# Substitutions in a minibinder against a BON domain-containing protein

A cysteine sits on a helix in the binding site, with a valine and two alanines just beyond it. It belongs to the target, a BON domain-containing protein from Planctomycetota, whose sequence here may represent a single domain.

Target sequence: MTSTPKQNMKVRVERSLQQLGYTDVTVTDQGDGQVTLTCIGLDRNDLCVLKAAIQSVVGVSSVKTKTK

Starting minibinder, 88 residues: SLRAAIRILKRGIRAYKRLLKKRPSEAADIMLTIMILKKVRKLMEEELKENPENYEEIDAKRIARATVMQLRLDGLAPYAKVLEAQIN

Folding the sequences together gives this model.
């Protein structure tokens, strides 16, 4: 179960976003556990919540957010 | 405030370190939980350092609850309650 990240850390991140209720977030896997979240219309509270949750995902080394 | 979120995370880490001493047979899971919380704490500290005035209105309880929820999703549900107790 824990021998390797699934083929898709991105999928786990996307599932976390669904659980938090954030459906307007695009996940970009930059490699080496680096994740960029492209967000639309989210305030600073929401961005901090996203960063904390996604940083908590096993296999994620860093999280950056972009807003459009 | 973001400072309050950082305080909750620090209290959680302390509590997990105590739990680790009480339950060495669960060391791998407890240490993973500690490492996760340390990563989140460091991220929040970096955010605060860059823009301290912009984070005064941040709801610390939302951040901590999101971290608790993610621990449950990561398969660390038995340990999520320890952090949750610090939110109060």
């Amino acid at each position: 179960m824990t021998s390797t990240p699934k083929q898709n850390m991105k999928v786990r991140v996307e599932r976390s976003l669904q659980q938090l209720g954030y459906t307007d977030v695009t996940v970009t896997d930059q490699g080496d556990g680096q994740v960029t979240l492209t967000c639309i219309g989210l305030d600073r509270n929401d961005l901090c919540v996203l960063k904390a949750a996604i940083q908590s995902v096993v296999g994620v080394s860093s999280v950056k957010t972009k807003t459009k | 405030s973001l400072r309050a979120a950082i305080r909750i995370l620090k209290r959680g880490i302390r509590a997990y370190k105590r739990l680790l001493k009480k339950r060495p047979s669960e060391a791998a899971d407890i240490m993973l939980t500690i490492m996760i919380l340390k990563k989140v704490r460091k991220l929040m500290e970096e955010e605060l350092k860059e823009n301290p005035e912009n984070y005064e209105e941040i709801d610390a309880k939302r951040i901590a609850r999101a971290t608790v929820m993610q621990l449950r999703l990561d398969g660390l549900a038995p340990y999520a309650k320890v952090l949750e107790a610090q939110i109060n």

All structures and binding effects were computed, and experiments might show otherwise. Each variant was made from, and compared with, the best design so far, called the working design. Substitutions always refer to the binder.

## Q70Y/D74V

Together, Q70Y and D74V in helix 3 were predicted to be severely damaging. Gln70 had hydrogen-bonded to target Ser16 and rested against Ser56 and Val57, while Asp74 had touched target Val58. The variant could not be placed reliably on the target, and neither substitution could be blamed alone.

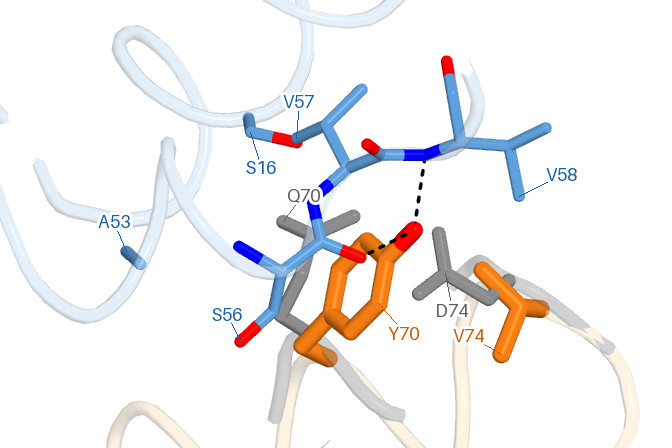
Q70Y/D74V near target Ser16, Ser56, Val57 and Val58, with old side chains gray, new ones orange and target residues blue. These views use one predicted model apiece and draw its polar contacts as dashes; the discussion ignores those that don't recur across predictions.

## D59N/I63V

The D59N/I63V pair was predicted to be tolerated. Loop residue 59 bonded to target Asn45 through its backbone, which asparagine could do equally well. In helix 3, the smaller Val63 still covered target Cys48 and Val49. With no clear gain, the pair was not kept.

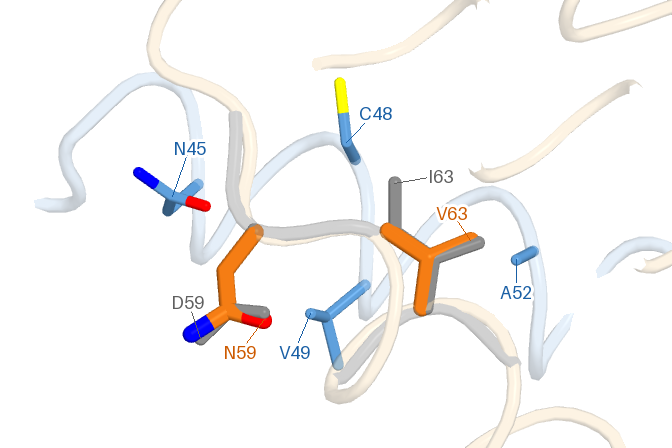
D59N/I63V beside target Asn45, Cys48, Val49 and Ala52.

## I58T

Predicted affinity fell with I58T. In the binder's loop, Ile58 had lain against target Arg44 and Asn45, whereas threonine only grazed Asn45 and Cys48. The shorter, more polar side chain probably filled this space less well.

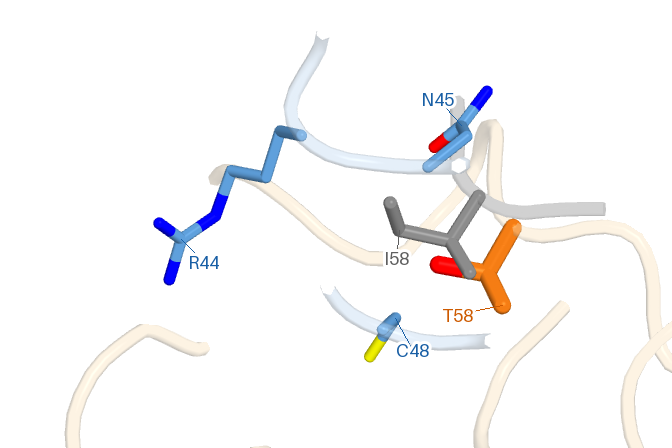
I58T with target Arg44, Asn45 and Cys48.

## D74R

Reversing a charge with D74R was computed to be unfavorable. Arg74 still touched target Val58 and added a hydrogen bond to the Ser56 backbone, but binder Val40 and Asn54 lost contacts. A positive charge may also have been unwelcome near target Arg12.

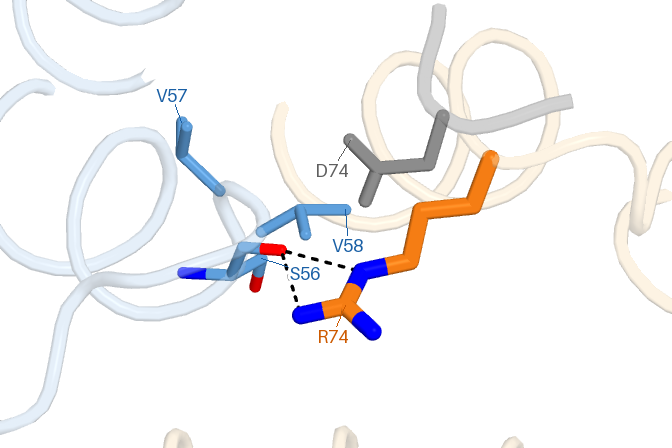
D74R beside target Ser56, Val57 and Val58.

## I36S/M44Y

In helix 2, I36S/M44Y was predicted to weaken binding. Ser36 replaced packing against target Ser56 with a hydrogen bond to its backbone. Tyr44 engaged target Cys48 and Ala52, which methionine had only brushed, and bonded to their backbones. The new bonds may not have repaid the cost of burying polar groups, though the two effects were not separated.

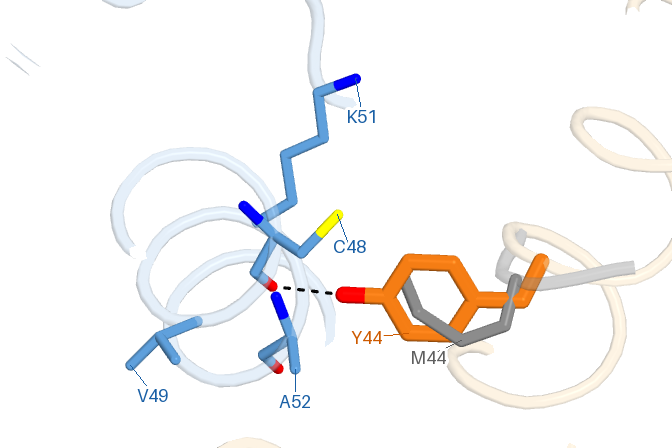
M44Y among target Cys48, Val49, Lys51 and Ala52.

## N54Y/D74S

The variant N54Y/D74S was predicted to be harmful. Loop residue 54 still leaned on target Arg44, but binder Tyr55 lost its contacts with Arg44 and Cys48. Ser74 gave up the negative charge and scarcely reached target Val58. Either substitution could have been responsible.

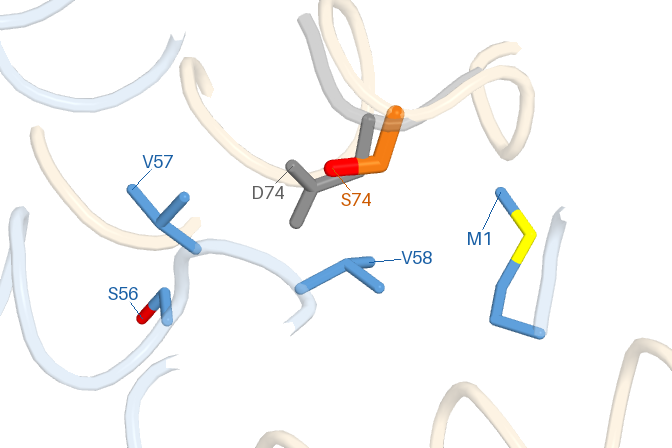
D74S near target Ser56, Val57 and Val58.

## K39V

K39V left predicted affinity essentially unchanged and was not adopted. Valine preserved this helix 2 position's contact with target Gln55 but lost the hydrogen bond to the backbone of target Val60, suggesting that the bond was dispensable.

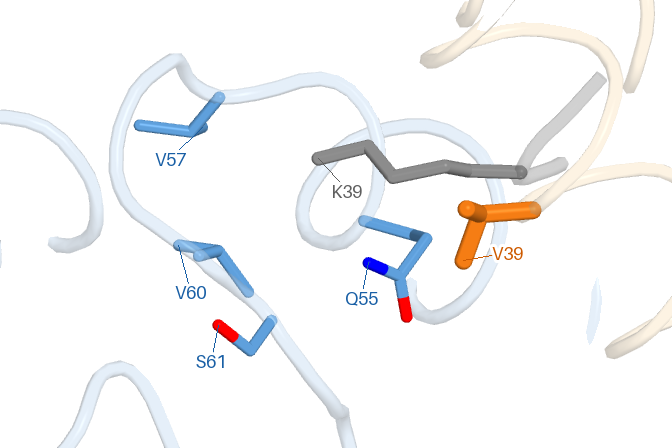
K39V with target Gln55, Val57, Val60 and Ser61.

## L43I

Exchanging isomers in helix 2, L43I was computed to be unfavorable. Leu43 had spanned target Lys51 and Gln55, while isoleucine reached only Gln55. Branching closer to the backbone apparently put the same bulk in a less useful place.

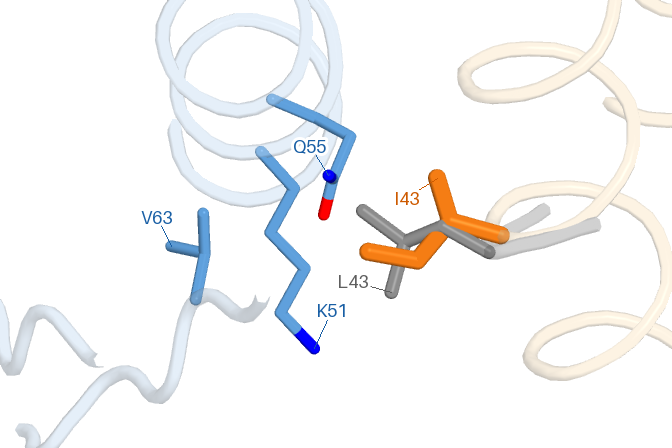
L43I beside target Lys51, Gln55 and Val63.

## E47Y/I63E

Predicted affinity fell sharply with E47Y/I63E, and the binder adopted a different pose. Glu47 in helix 2 had formed a salt bridge with target Lys51, and Ile63 had covered target Cys48 and Val49. Now Tyr47 met target Ser16 and Val57, while Glu63 hardly touched the target. Losing the salt bridge, placing a charge against a nonpolar patch, or both could have displaced the binder.

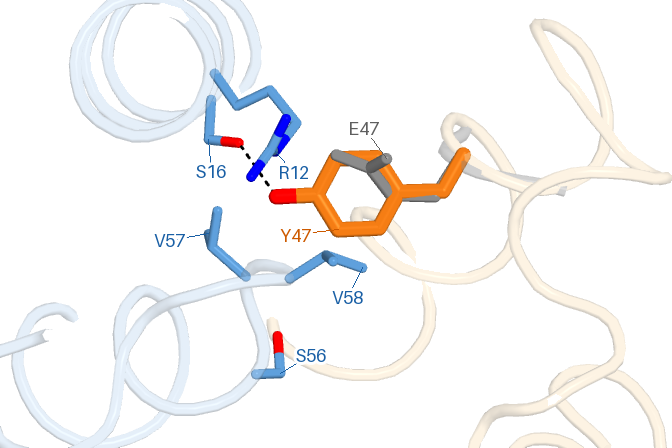
E47Y near target Arg12, Ser16 and Val57, with the old binder laid onto the new pose.

## A28S/D74E

A28S/D74E was predicted to strengthen binding and became the working design. Residue 28 in helix 2 made no lasting target contact before or after. Glu74, one methylene longer than aspartate, formed a salt bridge with target Arg12 and lay against Val57 as well as Val58. That extra reach offered a plausible explanation, although neither substitution was tested alone.

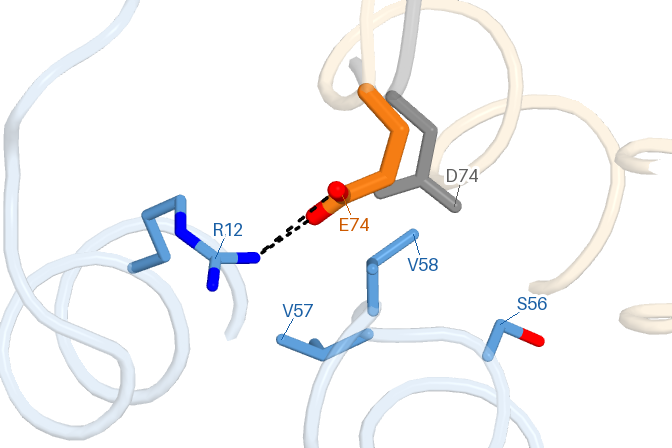
D74E with target Arg12, Ser56, Val57 and Val58.

## T67V

With T67V in helix 3, predicted affinity rose, and the substitution was carried forward. Thr67 had only skimmed target Ala52 and Ser56, whereas valine settled against Ala52. Swapping a hydroxyl for a methyl group preserves shape while removing polarity, which likely suited the alanine's nonpolar surface.

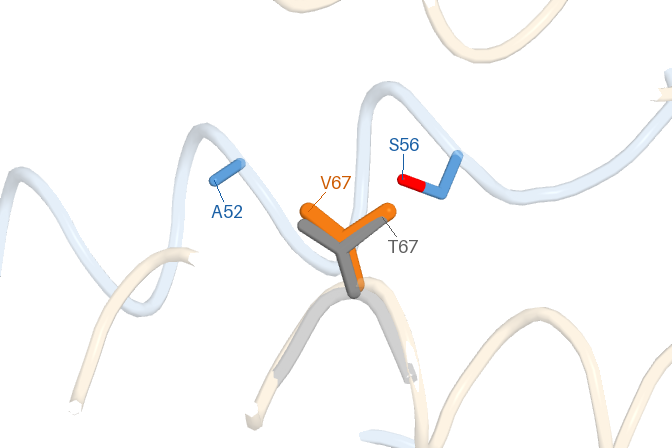
T67V beside target Ala52 and Ser56.

## L32W

L32W in helix 2 was predicted to be damaging. Both leucine and tryptophan rested on target Val58, so the larger ring found no new partner. The contacts alone did not explain the decline.

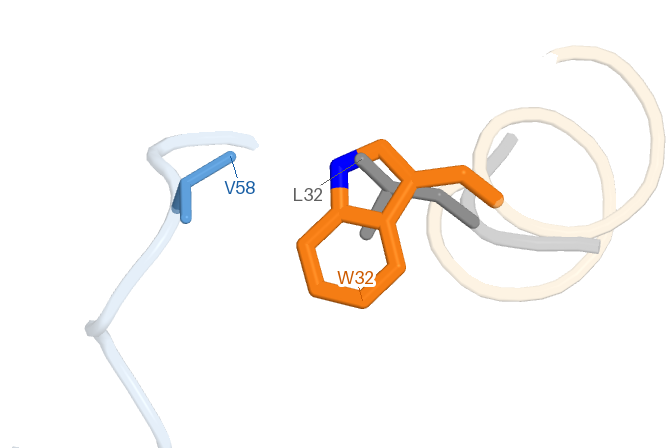
L32W next to target Val58.

## R62N

The helix 3 substitution R62N was predicted to be harmless, but was not kept. Arg62 had made a hydrogen bond to target Tyr22, a salt bridge with Asp46 and contact with Val49. Asparagine retained only a glancing touch on Val49. Those polar interactions perhaps gained little over interactions with water.

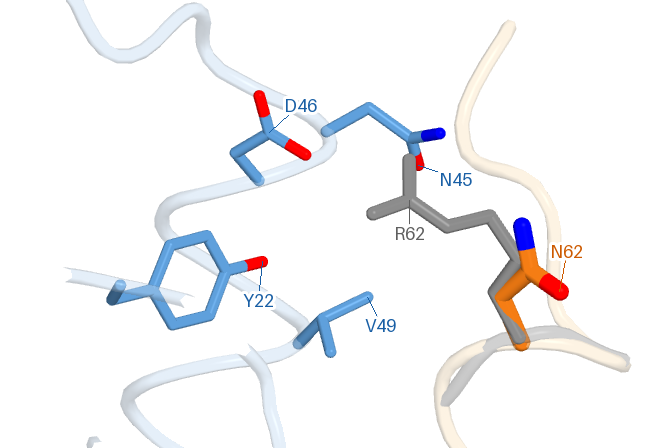
R62N among target Tyr22, Asn45, Asp46 and Val49.

## E57L/R62Q

Combining E57L with R62Q was computed to be neutral, and the working design stood. In the loop, Leu57 just reached target Asn45. Gln62 bonded to Asn45 and still touched target Val49, but lost the links to Tyr22 and Asp46, again suggesting that arginine was optional.

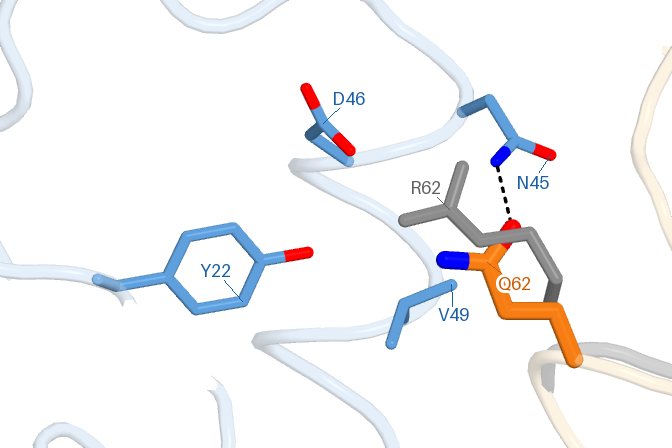
R62Q near target Tyr22, Asn45, Asp46 and Val49.

## E57K

E57K made no appreciable difference to predicted affinity and was set aside. Glu57 had lacked a stable partner, and lysine merely brushed target Asn45, so charge seemed unimportant at this loop position.

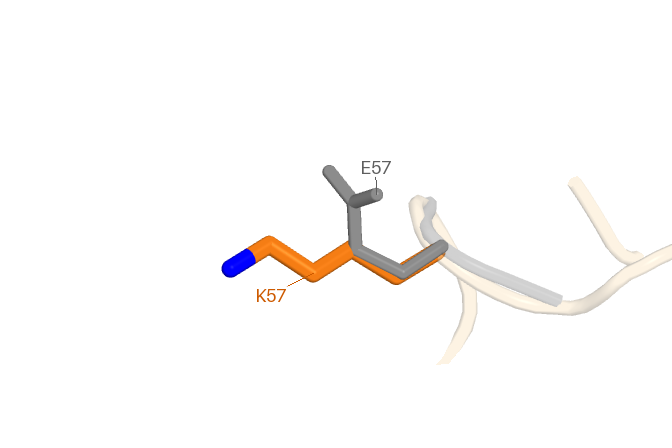
E57K, with no target residue close enough to be drawn.

## E74N/K81P

The E74N/K81P variant was predicted to weaken binding greatly. Asn74 kept contact with target Val58 and bonded to the Ser56 backbone, but lost the Arg12 salt bridge and the Val57 contact. Residue 81 had no persistent target contact in either form, yet proline could have disrupted helix 4. The two effects could not be separated.

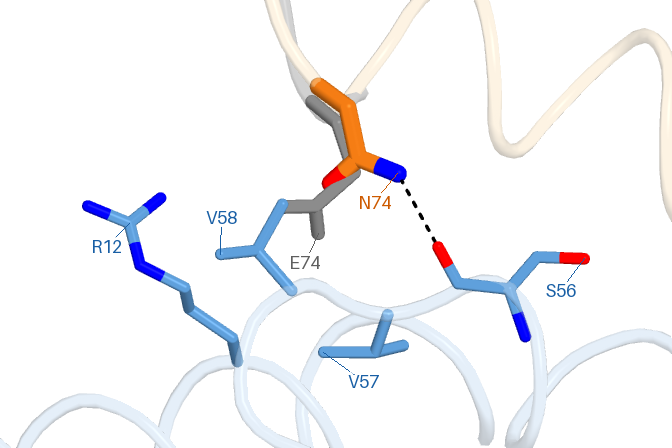
E74N beside target Arg12, Ser56, Val57 and Val58.

## Y55S

Y55S was predicted to be advantageous and entered the working design. In the loop, Tyr55 had lain against target Arg44 and Cys48, whereas serine only grazed Arg44. Binder Glu47 now formed a salt bridge with Arg44 and touched Cys48, and the backbone of binder Asn51 also bonded to Arg44. Removing the ring seemingly made room for these partners, outweighing contacts lost by binder Lys39 and Val40.

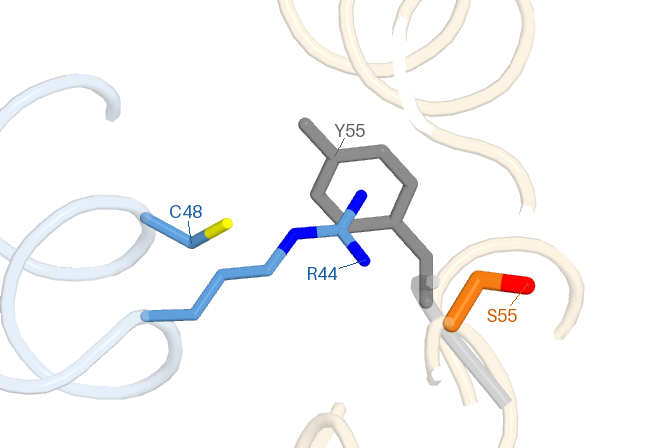
Y55S with target Arg44 and Cys48.

## E56D

Shortening a loop side chain with E56D was predicted to be tolerated, without benefit. Neither acid engaged the target consistently, and Glu56 was retained.

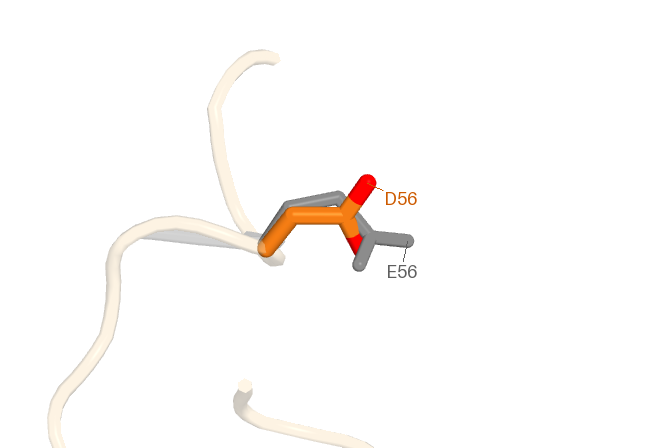
E56D, with no target residue near enough to show.

## K22E

Predicted affinity held level with K22E, which was not adopted. This helix 1 position had no regular target partner with either charge.

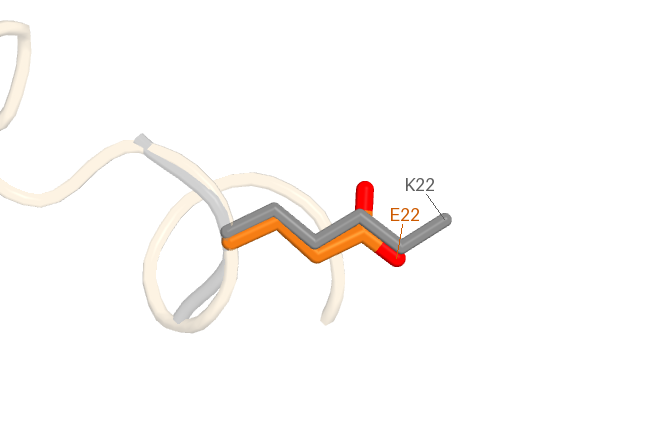
K22E, with no target residue within drawing range.

## The final design and what the target favors

The best design carried A28S/Y55S/T67V/D74E. It was predicted to bind far better than the starting design, with a confidently modelled interface.

Final sequence: SLRAAIRILKRGIRAYKRLLKKRPSEASDIMLTIMILKKVRKLMEEELKENPENSEEIDAKRIARAVVMQLRLEGLAPYAKVLEAQIN

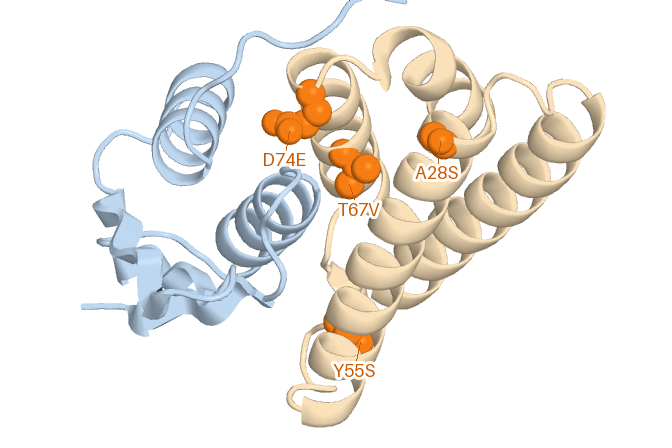
The final complex, with the target pale blue, the binder pale orange and side chains that differ from the start as orange spheres.

The predictions favored aliphatic side chains along the target helix running from Arg44 to Ser56. Binder Leu43 met target Lys51 and Gln55, Ile58 met Arg44 and Asn45, isoleucine or valine at 63 covered Cys48 and Val49, and Val67 met Ala52. Binder Leu32, Ile36, Val40, Met69 and Leu73 extended the packing, although the last three were never varied, and Gln70 supplied a hydrogen bond to target Ser16.

Around this core, the models favored glutamate at binder position 74, facing target Arg12, and at 47, between target Arg44 and Lys51, with a small serine at binder position 55. Binder positions 39, 57, 59 and 62 accepted other side chains.

The predictions argued against arginine at 74, threonine at 58, isoleucine at 43 and tryptophan at 32. Paired substitutions cast less certain doubt on a charge at 63, tyrosine at 70 and proline in helix 4. Overall, well-fitted nonpolar groups and well-placed acids appeared more useful than simply adding hydrogen bonds.